# Nanobody variants against the ACT domain-containing protein ACR

The target is the ACT domain-containing protein ACR from commelinids.

Target sequence: MISLPNIVDVDIATHIEIHDDGPERSLLLVETADRPGLLIDLVKIISDNSVTVQSGEFDTEGLLAKAKFHVSYRGKPLIKSLKDVIVNSLRYYLRRPTTEDASF

Starting nanobody, numbered sequentially along the chain: QVKLQESGGGLVQPGESLTLSCAVSVRTFSLYQLGWYRQAPGKQREMVASILLEGITKYLDSVKGRFTVSRDNTKNTVKLQMNSLKPEDTAIYYCNAQSRDDGDFYEYWGQGTQVTVSS

Here is the predicted structure of the unmutated complex.
Amino acid sequence: MISLPNIVDVDIATHIEIHDDGPERSLLLVETADRPGLLIDLVKIISDNSVTVQSGEFDTEGLLAKAKFHVSYRGKPLIKSLKDVIVNSLRYYLRRPTTEDASF
Amino acid sequence: QVKLQESGGGLVQPGESLTLSCAVSVRTFSLYQLGWYRQAPGKQREMVASILLEGITKYLDSVKGRFTVSRDNTKNTVKLQMNSLKPEDTAIYYCNAQSRDDGDFYEYWGQGTQVTVSS
């Protein structure tokens, strides 16, 4: 195993967490590479799963975006299976190669 | 045809407030992420505030707590309330609208409105 900086020089780690935040909502945390339309796309993916986005914060630091969403399903925190669907949907969307072909 | 028209700029003293407004001519205003950017002479344009939904906003660190972005989907307007203004806030402020349509990303700009905070 050889760790070469240039083989992963544009790879930015994606971190997704979701936890209950009281009896009426869950907190979804997303850290990923910033890109045009990211916030629009994140909210669309969440909403396409019938999850309501109540509020959120979206900040950038360099090349990274950090998003925090307060979400609910029918006024309640997301159950485990729906949390897994949301995380998997976001991971699939966010893990698409963005620089592998364009950088070369 | 998407058009954005800013208003509300002007000359103010430090510590005063201004409200910028932007009228956005689009058919489905609620689908847009809206925002305000600014550009001072000799500097790159920078994001000041953006809003996708009433509760989903983003701010430049130096304006957090002083500026508030809001949108009115019935009037197709986005506003920037600017409080506790400082000379460093002097710039041309541009309205911005972003959307995703059929996989493609679109971005639109207004012509800008000058905000000058005297030193």
């Amino acid at each position: 195993m050889i760790s070469l900086p240039n083989i992963v020089d544009v790879d930015i780690a994606t971190h997704i967490e979701i936890h209950d935040d009281g009896p009426e909502r869950s907190l979804l945390l997303v850290e990923t590479a910033d890109r045009p339309g990211l916030l629009i796309d994140l909210v669309k993916i969440i909403s396409d799963n019938s999850v309501t986005v109540q509020s959120g914060e979206f900040d950038t630091e360099g090349l990274l975006a950090k998003a925090k969403f307060h979400v609910s399903y029918r006024g309640k925190p997301l159950i485990k299976s729906l949390k897994d669907v949301i995380v998997n949907s976001l991971r699939y969307y966010l893990r698409r190669p963005t620089t592998e072909d364009a950088s070369f | 045809q998407v058009k954005l028209q800013e208003s509300g700029g002007g000359l103010v003293q430090p510590g005063e407030s201004l409200t910028l407004s932007c009228a956005v001519s689009v058919r489905t205003f609620s689908l847009y992420q809206l925002g305000w950017y600014r550009q001072a002479p000799g500097k790159q344009r920078e994001m000041v505030a953006s809003i996708l939904l009433e509760g989903i906003t983003k701010y430049l660190d130096s304006v957090k707590g002083r500026f508030t972005v809001s949108r009115d989907n019935t009037k197709n307007t986005v506003k920037l309330q600017m409080n506790s203004l400082k000379p460093e806030d002097t710039a041309i402020y541009y309205c911005n609208a972003q959307s995703r349509d059929d996989g493609d990303f679109y971005e639109y700009w207004g012509q800008g409105t000058q905000v000058t905070v005297s030193s």

The structures and binding effects described here, however believable, come from computation and have not been measured.

## L53H

With L53H in CDR2, the nanobody is predicted to bind worse. Its Leu53 only grazes Val43 on a target helix, and with histidine the complex has no reliable pose. A polar ring may be unwelcome beside this hydrophobic residue. The starting design remains the running best.

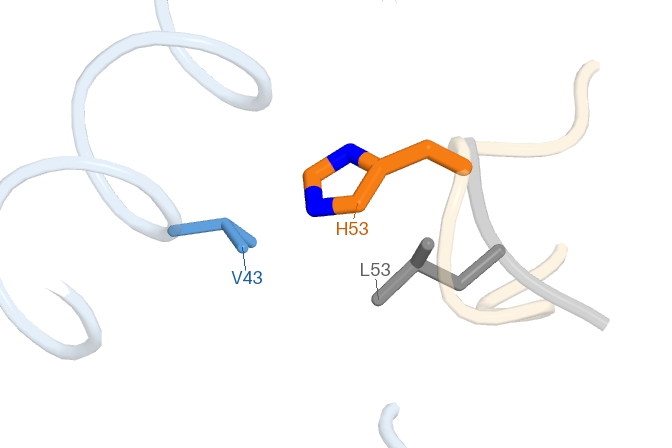
L53H near target Val43, overlaid on the earlier pose, with the old side chain gray, the new one orange and target residues blue. Only one of the repeated predictions is pictured each time, with dashes for its possible hydrogen bonds; a bond that most other predictions lack is treated as absent in the text.

## L53G

Predicted binding is about the same with L53G, which is not kept. Glycine gives up the faint touch on target Val43, while binder Thr57 gains a backbone hydrogen bond to target Gly56 and binder Arg100 settles against target Asp41. The leucine seems dispensable here, so histidine probably introduced a problem of its own.

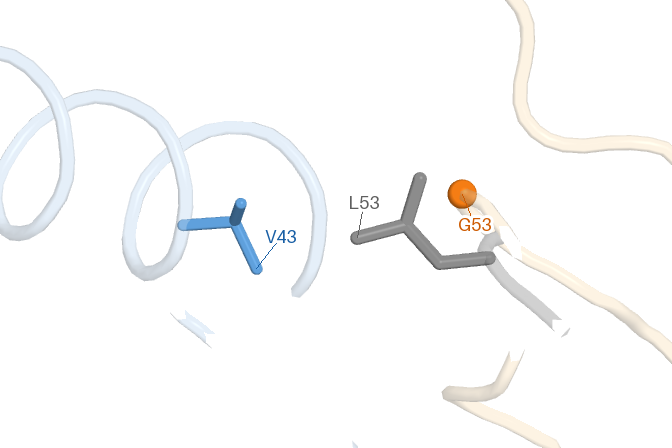
L53G beside target Val43.

## K58S

The CDR2 change K58S makes predicted binding far stronger, and this variant becomes the running best. Binder Lys58 rests against Phe58 on a target strand. Serine preserves that contact and adds a hydrogen bond to the phenylalanine's backbone, suggesting that a short polar side chain suits the strand's edge. The Thr57 and Arg100 contacts seen with L53G also appear, but they brought no net gain there.

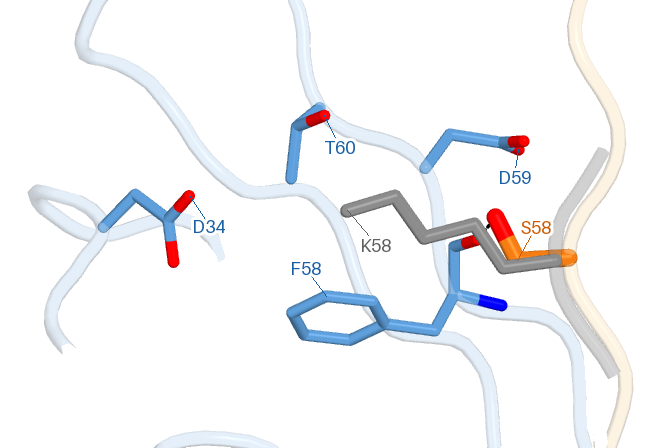
K58S with target Asp34, Phe58, Asp59 and Thr60.

## I56F

The I56F variant is predicted to bind worse and is dropped. In CDR2, Ile56 nestles among target Leu39, Val53, Ser55 and Gly56, between helix and strand. Phenylalanine also reaches target Glu57, Phe58 and Phe69, but binder Gln33 loses target Leu39, binder Leu52 loses target Ile40, and binder Thr57 loses its bond to target Gly56. The larger ring may wedge its neighbors away.

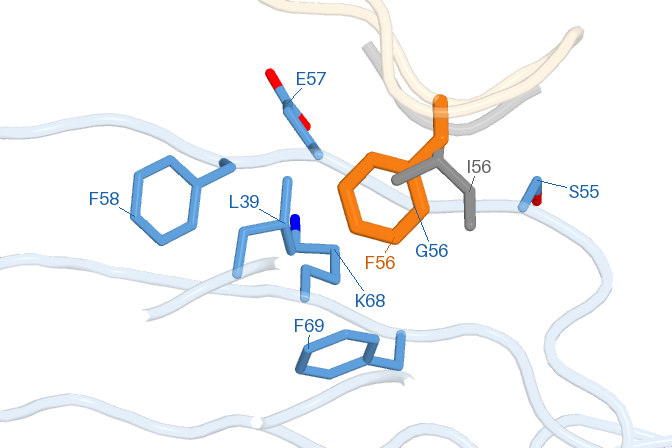
I56F among target Leu39, Ser55, Gly56, Phe58 and Phe69.

## E54L, Y59Q and F105I

Together, E54L, Y59Q and F105I leave predicted binding far weaker, so none is kept. Binder Glu54 and Tyr59 in CDR2 only skim the target strand, while Phe105 in CDR3 lies against the target loop at Pro36 and Gly37. The variant yields no dependable pose, and the loss cannot be assigned to any single change.

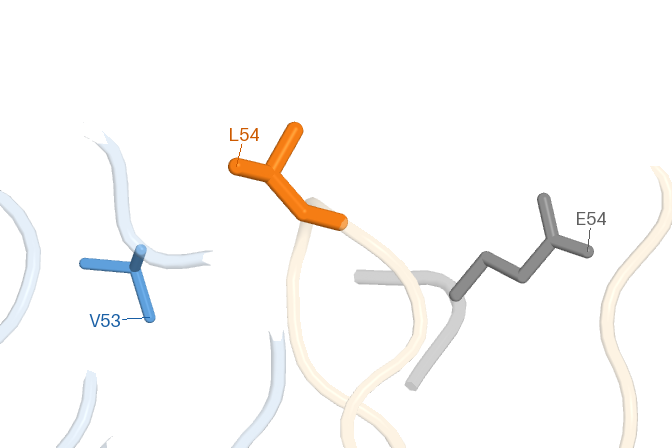
E54L near target Val53, overlaid on the earlier pose.

## L52G, S58G and Y59F

This combination, L52G, S58G and Y59F, is predicted to bind far worse and is discarded. No trustworthy pose emerges. The glycines remove binder Leu52's cover over target Leu39, Ile40 and Val43, and binder Ser58's hydroxyl bond to target Phe58. They may also loosen CDR2, although their effects cannot be separated from that of Y59F.

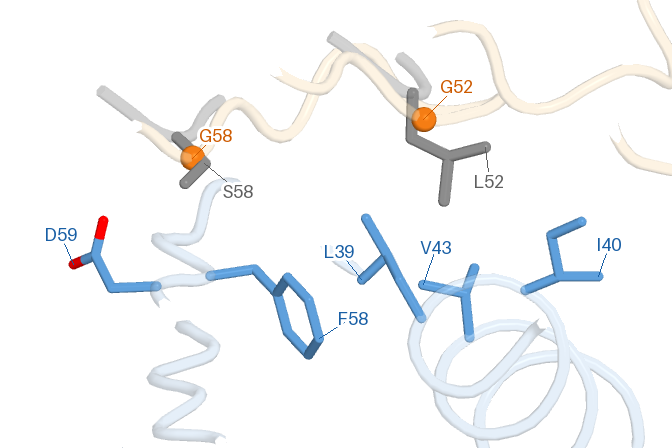
L52G and S58G with target Leu39, Ile40, Val43 and Phe58.

## Q33P, G55A and T57I

Predicted binding is far weaker with Q33P, G55A and T57I, and the running best stands. In CDR1, proline retains Gln33's contact with target Ile40 but loses target Leu39. Binder Ala55 adds contact with target Ser55, while binder Ile57 lacks threonine's backbone bond to target Phe58. Weakened strand pairing or a proline-distorted CDR1 could each contribute.

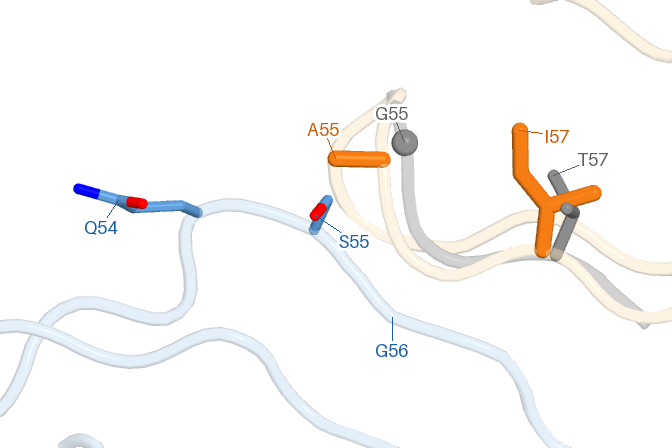
T57I and G55A along target Gln54, Ser55 and Gly56.

## Q33L, I56V and F105L

The variant carrying Q33L, I56V and F105L is predicted to bind better and becomes the running best. Binder Leu33 touches target Ile40 but not Leu39, and binder Val56 retains target Ser55 and Gly56 while releasing Leu39 and Val53. Binder Leu105 covers target Pro36 and Gly37 as phenylalanine did.

Contacts shrink overall, so they do not explain the gain. Compact aliphatic side chains may fit these largely nonpolar surfaces more comfortably, but the credit belongs to the set.

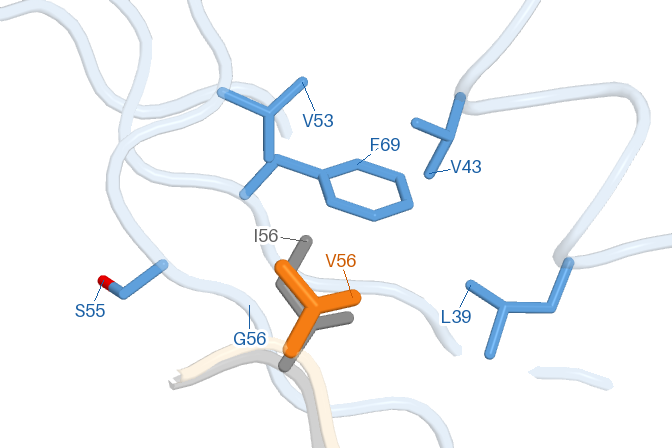
I56V among target Leu39, Val43, Val53, Ser55, Gly56 and Phe69.

## L52Y, G55Y and Y59H

Combining L52Y, G55Y and Y59H gives weaker predicted binding, and the changes are set aside. Binder Tyr52 meets target Leu39, Ile40 and Val43 just as leucine does. Binder Tyr55 adds contact with target Gln54 and Ser55, and binder His59 remains peripheral. The added bulk may crowd CDR2, though the contacts show no clear cause.

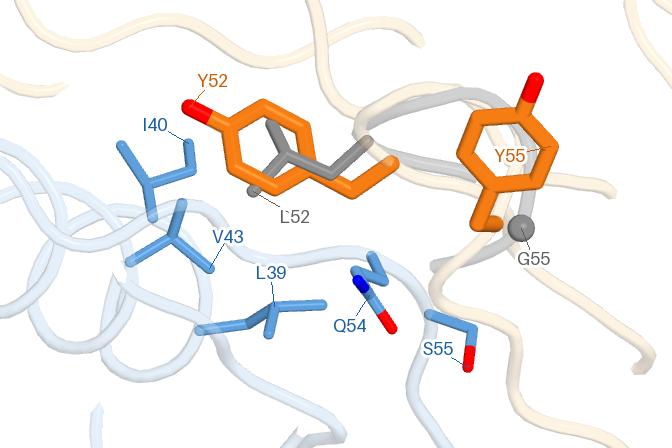
L52Y and G55Y with target Leu39, Ile40, Val43, Gln54 and Ser55.

## G55N

G55N strengthens predicted binding and is carried into the running best. Binder Gly55 offers only a backbone hydrogen bond to target Gly56. Asparagine keeps it, leans against target Ser55 and hydrogen-bonds to the backbone of target Gln54. A modest side chain thus seems to make use of strand surface that glycine leaves bare.

Nearby, binder Leu53 gains target Val53, binder Val56 trades target Ser55 for Leu39, and binder Leu52 lets go of target Ile40.

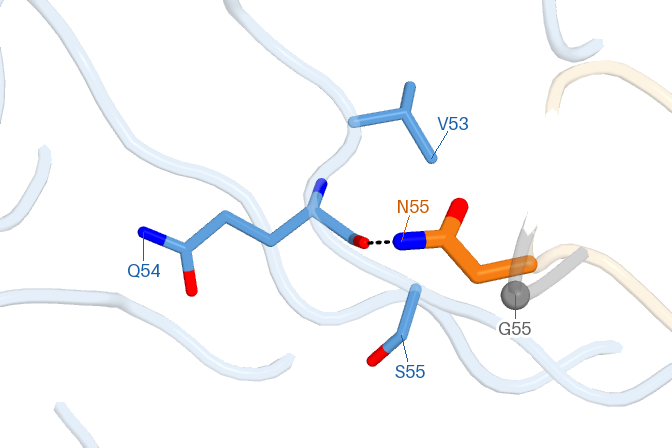
G55N beside target Val53, Gln54 and Ser55.

## L52W

With L52W alone, the nanobody is predicted to bind far worse, so leucine stays. Binder Leu52 sits on target Leu39 and Val43. Tryptophan covers both and adds target Ile40, while binder Leu53 loses target Val53. That small shift hardly explains so large a drop, but a broad, rigid ring may fit this helix face poorly.

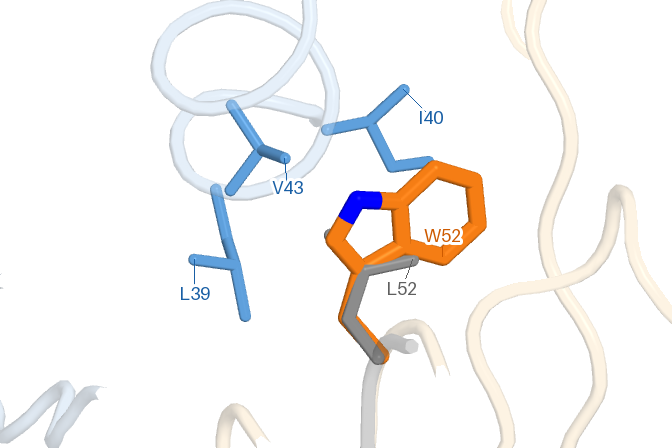
L52W against target Leu39, Ile40 and Val43.

## N55A

N55A leaves predicted binding essentially unchanged, and the running best keeps asparagine. Alanine loses the hydrogen bond to target Gln54 but preserves the contact with target Ser55 and the backbone bond to target Gly56. Binder Val56 also regains target Ser55. Asparagine's advantage over glycine may therefore owe more to packing or a less flexible backbone than to its extra hydrogen bond.

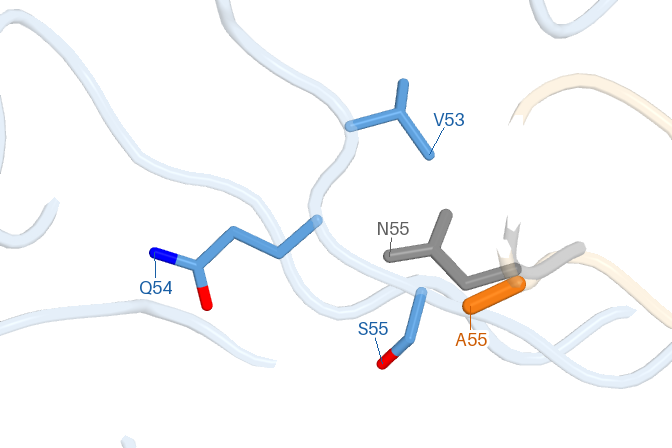
N55A beside target Val53, Gln54 and Ser55.

## Y59W

Y59W makes no appreciable difference to predicted binding and is not adopted. Binder Tyr59 just brushes target Asp59, and tryptophan only skims that residue and target Phe58. Binder Lys64, in the framework, gains a salt bridge to target Glu57 without evident benefit. The larger ring is probably tolerated because it lies at the rim.

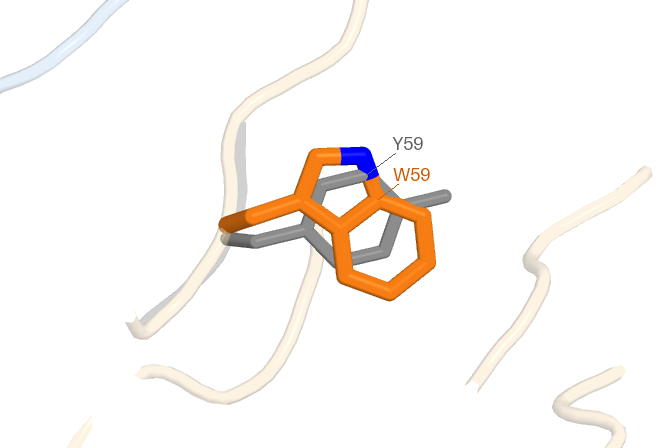
Y59W, with no target residue near enough to be drawn.

## L33M, N55L and R100F

Predicted binding becomes far weaker with L33M, N55L and R100F, and all are rejected. The complex has no convincing pose. In CDR3, Arg100 forms a salt bridge with target Asp41 and a hydrogen bond to the backbone of target Pro36, and a phenylalanine side chain can make neither. That is a plausible cause, but the binder also changes opposite target Ile40 and Ser55.

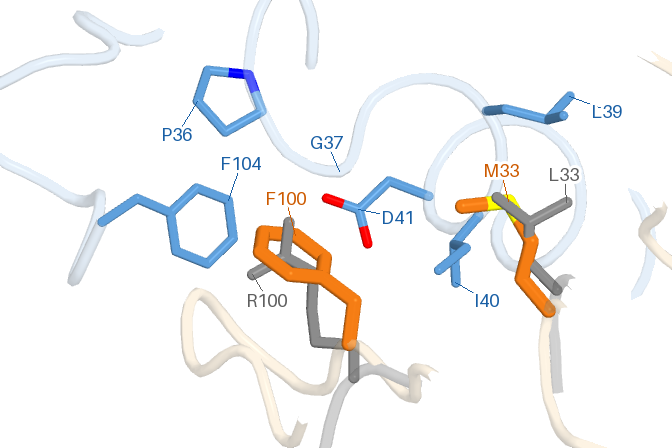
R100F and L33M with target Pro36, Gly37, Leu39, Ile40 and Asp41.

## V56N

The single change V56N is predicted to make the nanobody bind far worse, so valine is retained. Binder Val56 tucks against target Leu39 and Gly56, whereas the asparagine variant finds no reliable pose. Burying an amide without hydrogen-bond partners is costly, which may be the trouble here. Taken with I56F, this suggests a site that selects for both modest size and hydrophobicity.

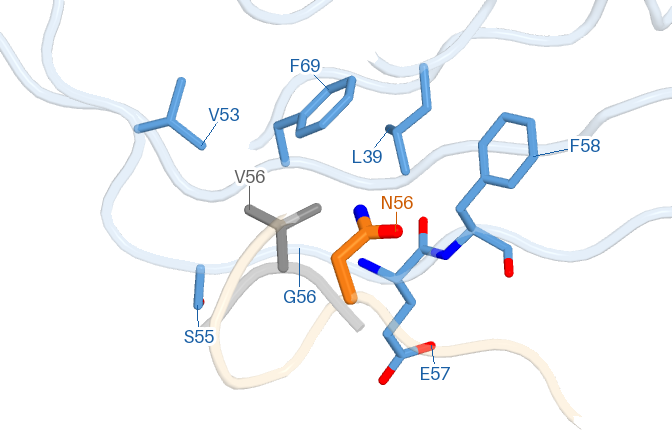
V56N among target Leu39, Val53, Gly56, Phe58 and Phe69.

## N55R, V56P and Y59V

N55R, V56P and Y59V together give far weaker predicted binding, leaving the running best in place. No dependable pose remains. Proline replaces the valine facing target Leu39 and could distort the CDR2 backbone that pairs with the target strand. The long arginine at binder position 55 and the loss of the ring at 59 may also matter.

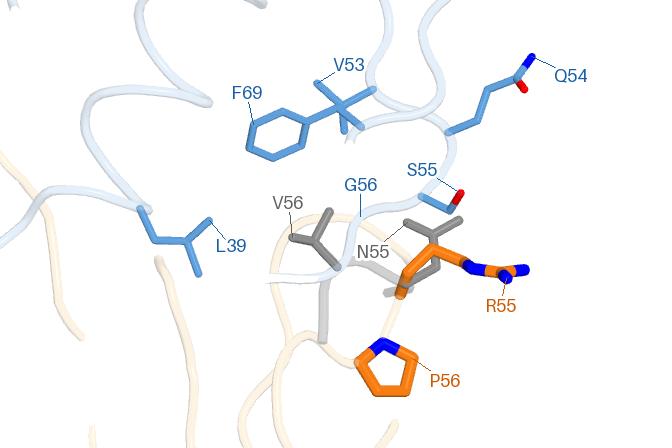
N55R and V56P with target Leu39, Gln54, Ser55 and Gly56.

## N55F, V56H and Q98Y

With N55F, V56H and Q98Y, the nanobody is predicted to bind far worse, and nothing carries forward. Its pose is uncertain. Histidine brings both bulk and polarity to the site beside target Leu39, echoing I56F and V56N. It is not tested alone, however, and new rings also replace binder Asn55 on the strand and CDR3's Gln98, which grazes target Ile40.

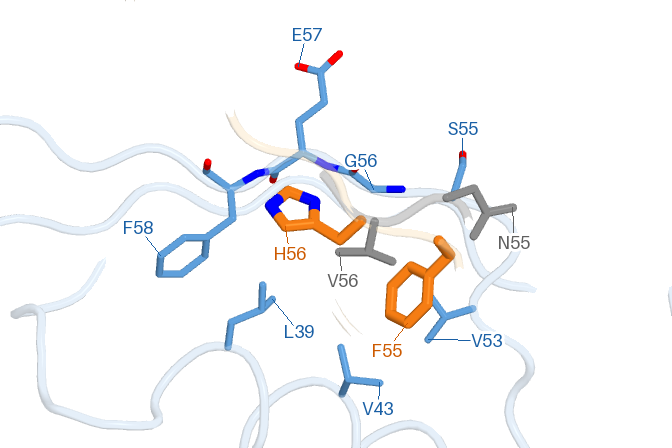
V56H and N55F near target Leu39, Ser55 and Gly56, overlaid on the earlier pose.

## L53W, N55Y and L105Y

Predicted binding is far weaker for L53W, N55Y and L105Y, so the variant is dropped. Binder Trp53 keeps target Val43 but exchanges target Val53 for Ser47. Binder Tyr55 spreads over target Val53, Gln54 and Ser55 without the hydrogen bond to Gln54, and binder Tyr105 still meets target Pro36 and Gly37. These contacts do not account for the loss, though the rings may strain the fit.

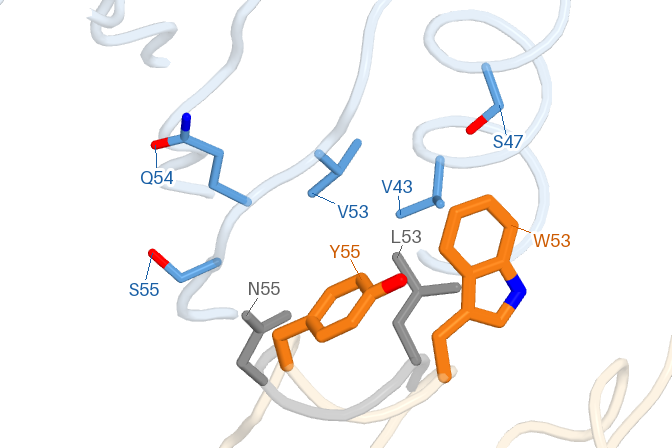
N55Y and L53W with target Val43, Ser47, Val53, Gln54 and Ser55.

## L33Y, S58I and R100K

The variant with L33Y, S58I and R100K is predicted to bind far worse and is not kept. It adopts a different pose, in which binder Tyr33 extends from target Ile40 to Val43 and Lys44. Binder Ile58 loses serine's bond to target Phe58 and lies against target Leu39, Gly56, Glu57 and Phe69. Binder Lys100 only grazes target Lys44, with no salt bridge to target Asp41. Losing these polar anchors may let the nanobody shift, although no change is isolated.

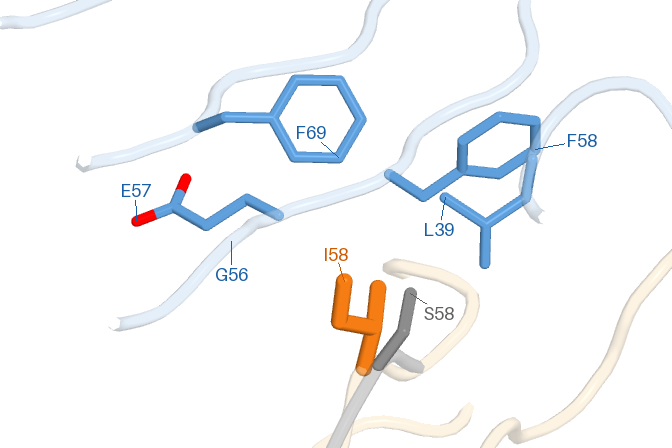
S58I with target Leu39, Gly56, Glu57, Phe58 and Phe69, with the old binder overlaid on the new pose.

## The final design

The overall best carries Q33L, G55N, I56V, K58S and F105L. It is predicted to bind far better than the starting nanobody, and its interface is modelled with confidence.

Final sequence: QVKLQESGGGLVQPGESLTLSCAVSVRTFSLYLLGWYRQAPGKQREMVASILLENVTSYLDSVKGRFTVSRDNTKNTVKLQMNSLKPEDTAIYYCNAQSRDDGDLYEYWGQGTQVTVSS

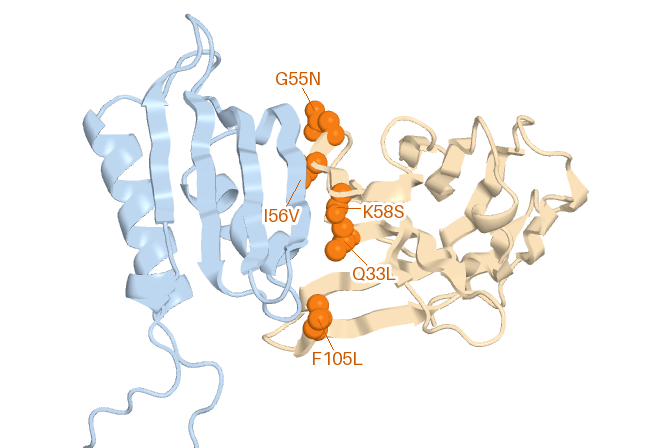
The whole final complex, with the target pale blue, the binder pale orange and side chains that differ from the start as orange spheres.

## What this target wants from a binder

The predictions favor a CDR2 that runs along the target strand, with the backbones of binder residues 55 and 57 bonded to target Gly56 and Phe58. Small side chains suit this stretch. Serine at binder position 58 reaches the target backbone and gives the largest predicted gain from a single change, while asparagine and alanine serve about equally at 55.

Against the target helix, the predictions favor moderately sized aliphatic residues: binder Val56 beside target Leu39, binder Leu52 on target Leu39 and Val43, and binder Leu33 on target Ile40. Binder Leu105 covers the target loop at Pro36 and Gly37. The residues at 33, 56 and 105 earn their place as a group.

Binder Arg100 and Lys64 supply salt bridges to target Asp41 and Asp59, respectively, and appear worth preserving, though neither is changed on its own. Binder position 59 tolerates tryptophan, and 53 tolerates glycine, at least in the starting design.

The predictions argue against tryptophan at binder position 52, histidine at 53, and phenylalanine or asparagine at 56. Larger rings often touch more of this target without improving predicted binding, so the favored binder is one whose compact side chains leave the strand pairing undisturbed.